The starting design was a 65-residue minibinder set against an oxidase from Mycobacteriales, which it met with its first helix, two strands and the loop between those strands. All structures and binding effects described here were computed, not measured.

Target, possibly a single domain of the enzyme: MFTYFNRCSNLRLETVKPMTTTTRDVAAFKRAVGHFPTGLTIVTAHHGATPVGMTLQSFMSLSLDPMLIALAVARTSTTWPLIEPTGSFAVNILAGHHHSLARRFAVRSENRFESVEYTTSRAGNPVFTDSVAWLDCRTHRIVDGGDHWIVMADVIEIGGAPDDTAEPALVFFRSRFHRTTTPHPEEGTP

Starting binder: MTEEEKQLIEKAREMLENGEDLPEEIQDALEQIAEDNDKVVYFIDLDNPNGGPDMFVMVDKEDEQ

Folding the sequences together gives this model.
């Protein structure tokens, strides 16, 4: 295919060291995947009468028919065990103005729902109606994902902020919160 | 905020961007910097199975509830 050749014949020829680059260590892996920007969600449910929730980065749409999404949830999550037995939860896709809410649901020792405004989906899950979108979900299947569970869920209700708002989405990229900006200009310049 | 404090904050952010865990001594230092400057630091866990923070933010104390 394409090759970059060293034209100089003088050098070369090193004894190959047994050390490879450490491209497969955990730090290298986390750095690499951190270059993939994502949205952010808060997964919410009721545990008995108590609302619970957690900020979650690992969300993807999965299927149109059946209508499925997928989450990746760490096996060490202290919130997921409160949600899992119900089989019911909402996924709130966050707007740029939700950066402090995302923080609140990602910090361990806080009362997460104190003074937080929310409403209730038809299935009874807390939702933040000013989310870019929210998805009311029922667990479809949970599979092993190493140190995570892969949770697939049916989408049973959809909502979110009014259609005519141009609200930025919240983004996680390289260990910082960001927001989407204006769309890429598709027109040529003058 | 002193130059030494700013440099430590930047180093901690670079560590996280490079996929490194944030050592407890650095977390403790960030907490001290926040207190010295009338702020609170939050260590944010976005579902890290090893328990370390994935990012941190410092905010003014009056924004804390």
């Amino acid at each position: 295919m394409f090759t970059y050749f060293n034209r100089c014949s003088n050098l070369r020829l090193e004894t190959v060291k047994p050390m490879t680059t450490t491209t497969r260590d955990v730090a290298a892996f986390k750095r690499a995947v951190g270059h993939f920007p994502t949205g952010l969600t808060i997964v919410t449910a009721h545990h008995g009468a108590t609302p619970v929730g957690m900020t979650l980065q690992s969300f993807m749409s999965l299927s149109l028919d059946p209508m499925l999404i997928a989450l990746a949830v760490a096996r060490t999550s202290t919130t997921w065990p409160l949600i899992e037995p119900t089989g019911s939860f909402a996924v709130n896709i966050l707007a740029g103005h939700h950066h402090s809410l995302a923080r609140r649901f990602a910090v361990r020792s806080e009362n997460r729902f104190e003074s937080v405004e929310y409403t209730t989906s038809r299935a009874g899950n807390p939702v933040f109606t000013d989310s870019v979108a929210w998805l009311d979900c029922r667990t479809h299947r949970i599979v092993d994902g190493g140190d995570h569970w892969i949770v697939m869920a049916d989408v049973i209700e959809i909502g979110g902020a009014p259609d005519d708002t141009a609200e930025p989405a919240l983004v996680f990229f390289r260990s910082r919160f960001h927001r989407t900006t204006t769309p890429h200009p598709e027109e040529g310049t003058p | 905020m002193t130059e030494e404090e700013k440099q430590l904050i930047e180093k901690a952010r670079e560590m996280l961007e490079n996929g490194e865990d944030l050592p407890e001594e650095i977390q403790d230092a960030l907490e001290q910097i926040a207190e010295d400057n009338d702020k609170v630091v939050y260590f944010i866990d976005l579902d890290n199975p090893n328990g370390g923070p994935d990012m941190f933010v410092m905010v003014d104390k009056e924004d804390e509830q």

The binder's I44, L46 and M55 covered a largely hydrophobic target patch around L40, F172 and F177. Its loop made hydrogen bonds from D45 and D47 to the target backbone at A106 and A74, while binder E17 and D21 formed salt bridges with target R174 and K30. This was the first template, meaning the best design so far, on which new swaps were made.

## Design 1: N18W, L46Y

Together, N18W and L46Y were predicted to be deleterious. N18 had hydrogen-bonded to target R31, and L46 had rested against target L40, T55 and F172. Tyrosine may be too bulky there, but the new complex was too uncertain to tell.

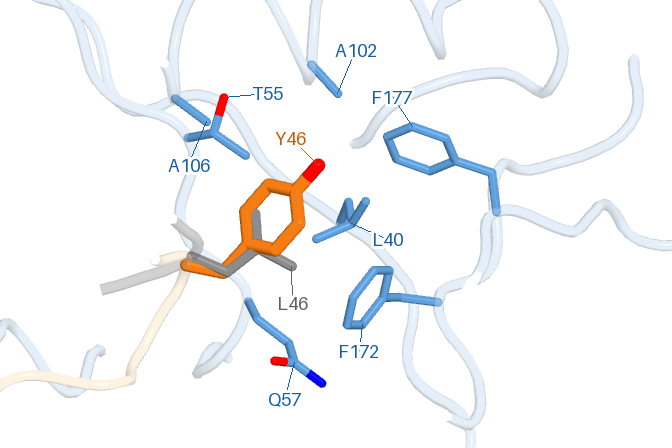
L46Y near target L40, T55 and F172, with the old side chain gray, the new one orange and target residues blue. Only one of the repeated predictions is pictured each time, with dashes for its possible hydrogen bonds; only those that persist from model to model count as bonds in the text.

## Design 2: R13Y, E17R, D21S, F43Y

Predicted affinity fell with R13Y, E17R, D21S and F43Y. Y13 replaced a like-charge approach to target R176 with packing, but R17 brought positive charge beside target R174 and R176. The salt bridges from binder positions 17 and 21 disappeared and the binder shifted, while position 43 stayed peripheral. The electrostatic losses probably outweighed any gain.

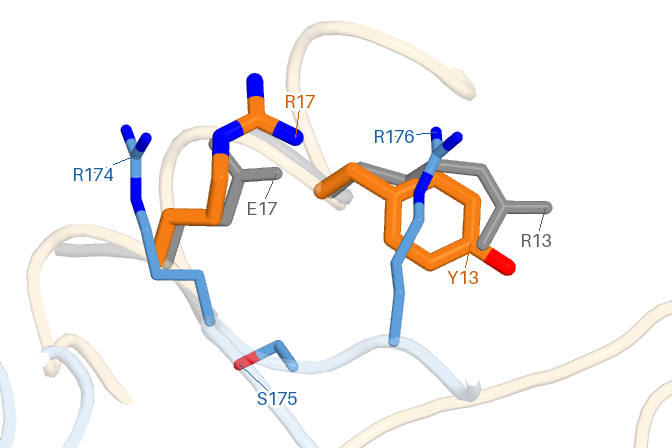
E17R and R13Y beside target R174, S175 and R176.

## Design 3: F43A, D54A

The alanine swaps F43A and D54A were predicted to be strongly deleterious, and no reliable placement emerged. F43 had only grazed target A106 and V107, and D54 had bonded to target S175 through its backbone, so these contacts hardly explain the loss.

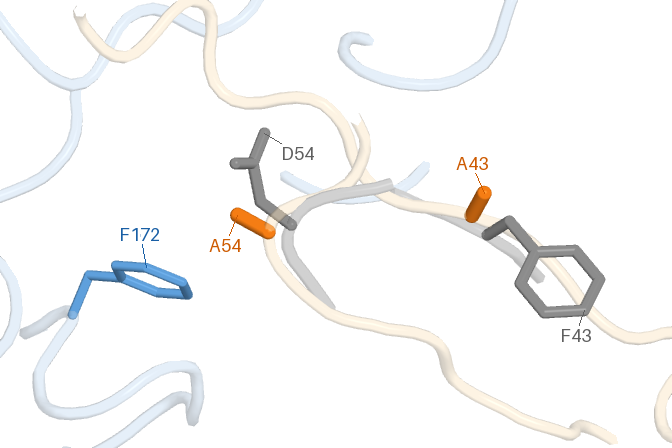
D54A and F43A with target F172.

## Design 4: E17H, I44F, P49E, V57M

Combining E17H, I44F, P49E and V57M sharply lowered predicted affinity and left the binding mode unresolved. Phenylalanine might crowd the space I44 had occupied against target R103 and F177. Histidine would also be a poor salt-bridge partner for target R174.

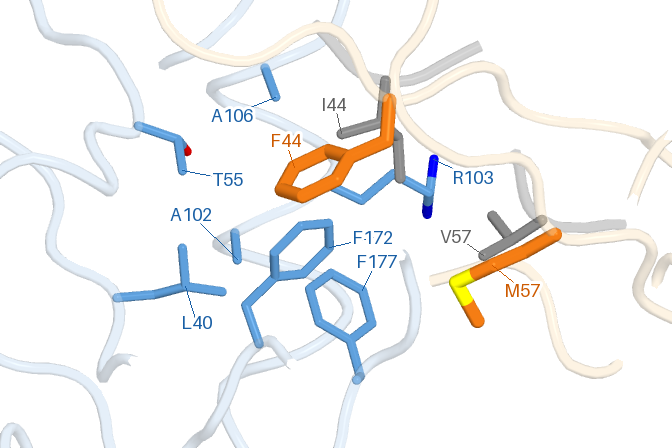
I44F and V57M near target R103, F172 and F177.

## Design 5: L16T, E17D, E20V, V57Y

With L16T, E17D, E20V and V57Y, predicted affinity fell. L16 had bonded to target S175 through its backbone, and E20 and V57 had been marginal. The shorter D17 might not reach target R174, though there was no dependable structure to check.

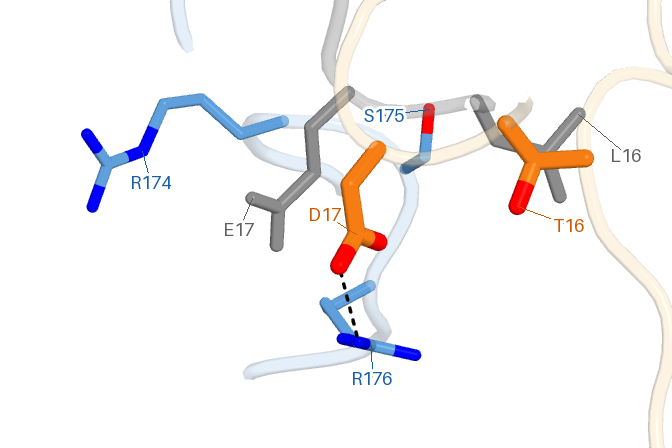
E17D and L16T beside target R174, S175 and R176.

## Design 6: I44E, L46M, P49F, M55I

The set I44E, L46M, P49F and M55I was predicted to be highly deleterious. It altered the binder's main hydrophobic contacts all at once, and the binder could not be placed reliably. Putting a carboxylate against target F177 is one plausible cost.

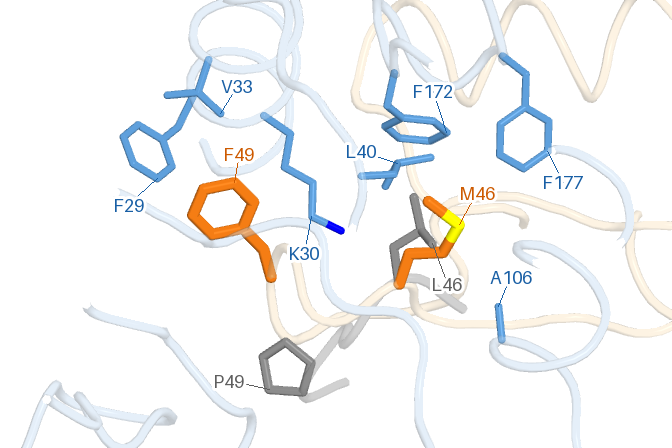
L46M and P49F with target F29, V33, L40 and F172.

## Design 7: N48D, P49S

Predicted affinity rose with N48D and P49S. Whereas N48 had scarcely reached the target, D48 nestled against target M54 and S77, hydrogen-bonded along the S77–T79 loop and formed a salt bridge with R112. Hydroxyls and backbone amides beside an arginine make a natural carboxylate site.

S49 traded proline's packing on target D147 and H148 for a backbone hydrogen bond to T76, and binder L46 gained a backbone bond with target Q57. The aspartate may supply the attraction while losing proline lets the loop adjust, but neither swap was tested alone. This design became the template.

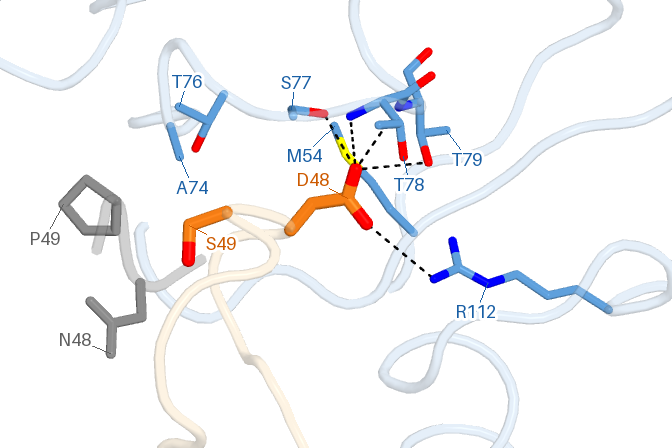
N48D and P49S near target M54, S77, T79 and R112, with the old binder laid onto the new pose.

## Design 8: R13D, D45Q, L46K, D47P

Introducing R13D, D45Q, L46K and D47P caused a steep fall in predicted affinity, with no trustworthy complex. Lysine would bring charge to target L40 and F172, and proline would remove the side chain through which D47 had bonded to target H148.

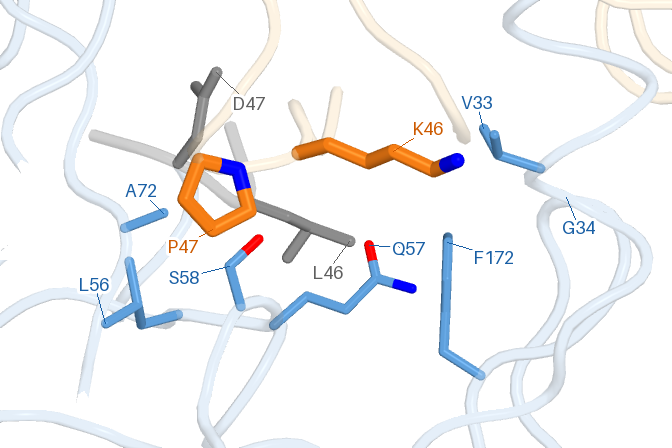
L46K and D47P near target L56, Q57 and F172.

## Design 9: E17P, I44Y, L46Q, N50K

E17P, I44Y, L46Q and N50K were jointly predicted to be very deleterious. The resulting geometry was uncertain, leaving several suspects. Proline could disturb the binder's helix, Y44 and Q46 add polarity at the hydrophobic patch, and K50 could repel target R108, previously a hydrogen-bond partner of N50.

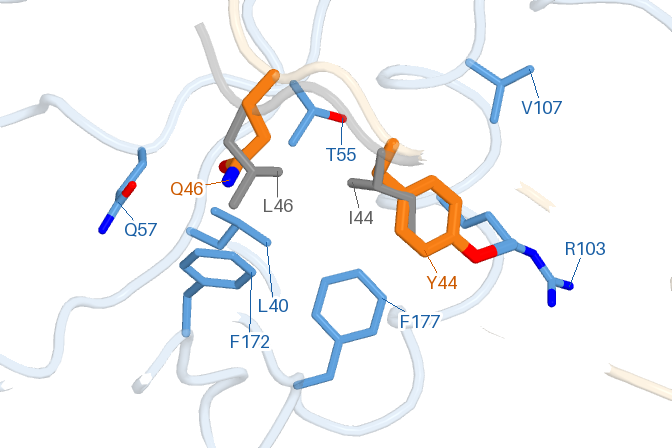
L46Q and I44Y near target L40, R103, F172 and F177.

## Design 10: R13W, D47E

Predicted affinity dropped markedly with R13W and D47E. W13 lay against target R176, while E47 left target H148 and took over the S77, T79 and R112 site from binder D48. The binder shifted, and L46 lost its backbone bond with target Q57. Filling the carboxylate site from this position may pull the loop out of register.

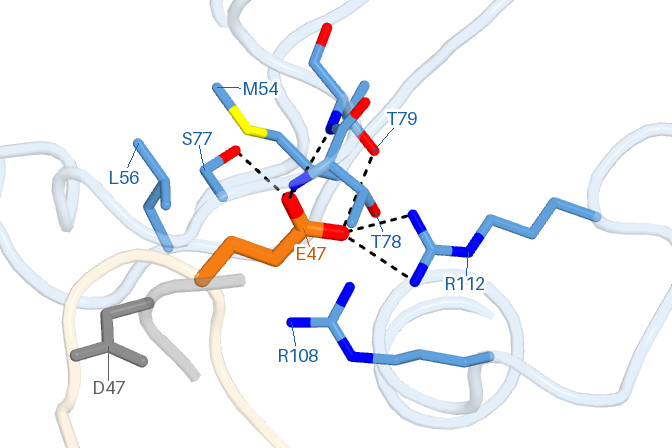
D47E with target M54, S77, T79 and R112.

## Design 11: E17Q, D38G, L46T, V57E

The combination of E17Q, D38G, L46T and V57E was predicted to be beneficial. E57 kept valine's contact with target R103, added a salt bridge to it and reached target F177. Q17 exchanged the salt bridge with target R174 for a hydrogen bond to its backbone. T46 preserved leucine's contacts, and position 38 stayed off the interface. The new charge pair is an appealing explanation, although it was not isolated. All four swaps passed into the template.

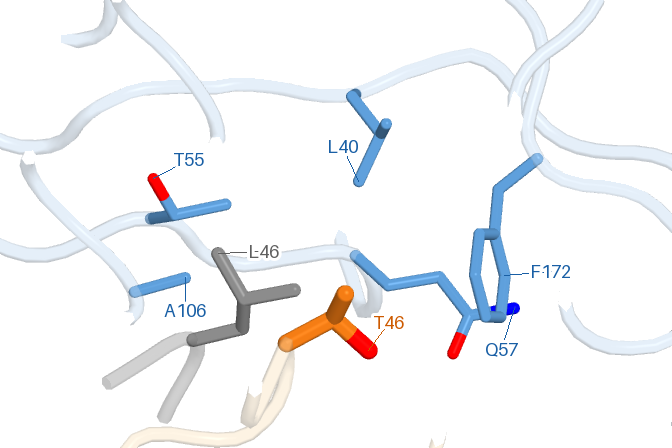
L46T beside target L40, Q57 and F172.

## Design 12: T46L, N50Q

Pairing the reversion T46L with N50Q lowered predicted affinity. Leucine made the same contacts as threonine. Q50 still bonded to target R108 but moved from the T76 backbone to T78, and binder D47 lost its packing against target H148. The shorter asparagine may fit better, though the reversion could also have contributed.

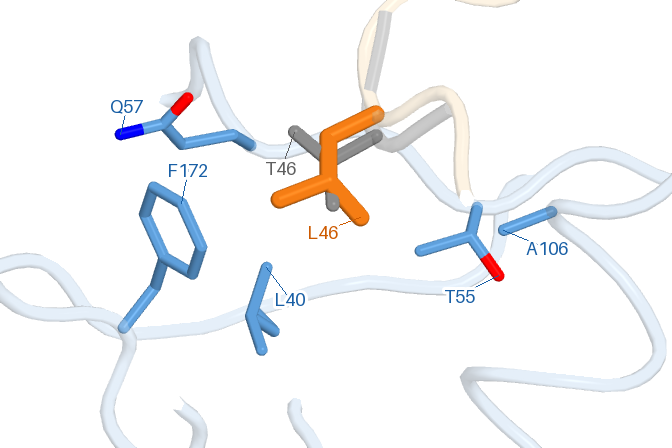
T46L beside target L40, Q57 and F172.

## Design 13: I26V, D45P

I26V with D45P was predicted to be deleterious. Position 26 made no lasting target contact. P45 touched target A106 but lost the backbone hydrogen bond, consistent with proline's missing amide hydrogen. Binder T46 also lost contact with target L40, and new bonds to target Q57 and A74 apparently did not compensate.

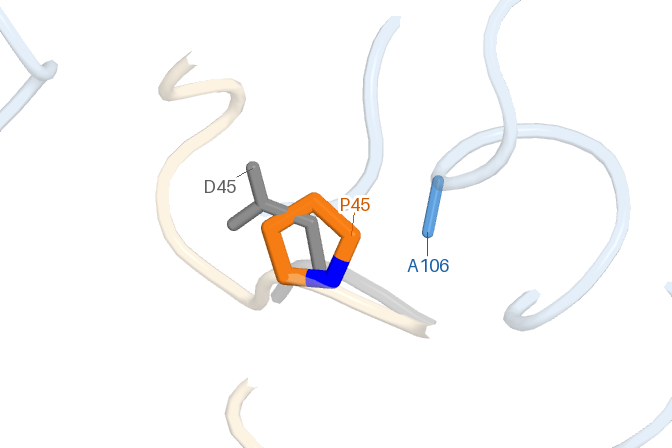
D45P next to target A106.

## Design 14: P23A, N50D, E57K, V59S

A large fall in predicted affinity followed P23A, N50D, E57K and V59S. K57 turned the salt bridge with target R103 into a like-charge encounter, D50 engaged target T76 but no longer R108, and the binder moved. With positions 23 and 59 making little or no contact, the charge reversal is a likely contributor.

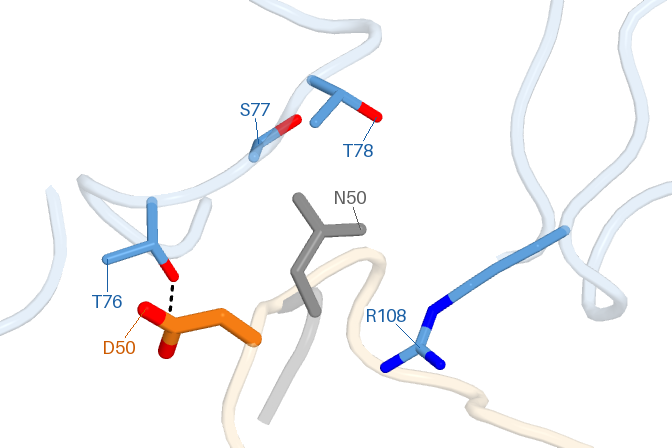
N50D near target T76, T78 and R108.

## Design 15: Q17E, D47M, N50Q, E57V

The swaps Q17E, D47M, N50Q and E57V were predicted to be strongly deleterious. E17 regained its salt bridge with target R174, but V57 gave up the one with R103. M47 lay against target Q57, S58 and H148 without aspartate's hydrogen bond, and Q50 again left target T76. The lost polar contacts seem to have mattered more than the gains.

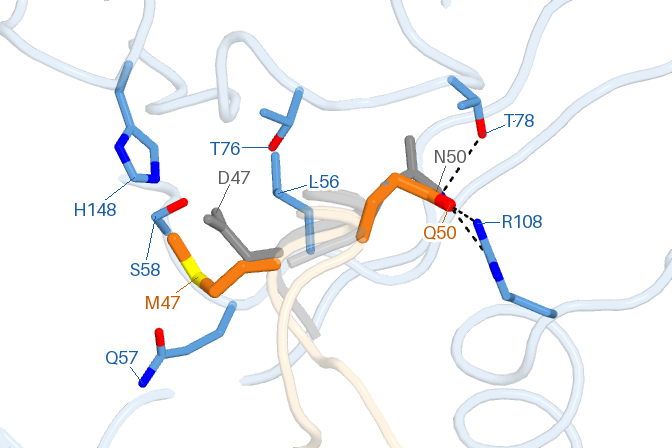
D47M and N50Q with target Q57, T78, R108 and H148.

## What the predictions favor

Design 11 was the best overall, carrying E17Q, D38G, L46T, N48D, P49S and V57E. Its interface was confidently modelled, and its predicted affinity was far above that of the start.

Final binder: MTEEEKQLIEKAREMLQNGEDLPEEIQDALEQIAEDNGKVVYFIDTDDSNGGPDMFEMVDKEDEQ

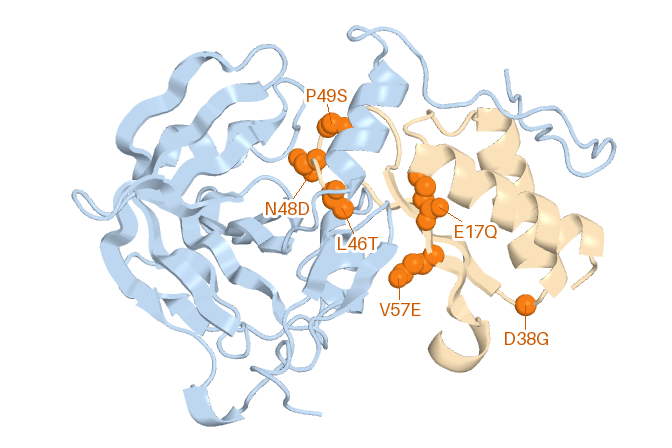
The final complex, with the target pale blue, the binder pale orange and side chains that differ from the start as orange spheres.

The predictions favor a binder loop of short, polar residues: D48 in the target's S77, T79 and R112 site, D47 at target H148, S49 at T76 and N50 between T76 and R108. They also favor keeping the backbone bonds from binder positions 45 and 46 to target A106 and Q57. Binder I44, M55 and a modest side chain such as T46 cover the hydrophobic patch and its rim, while acidic E57 and D21 answer target R103 and K30.

Disfavored designs put positive charge near the target's arginines, aromatic or charged residues at binder positions 44 or 46, proline at 45 or 47, or longer side chains at 47 or 50. Because every design combined swaps, these preferences for individual positions remain inferences.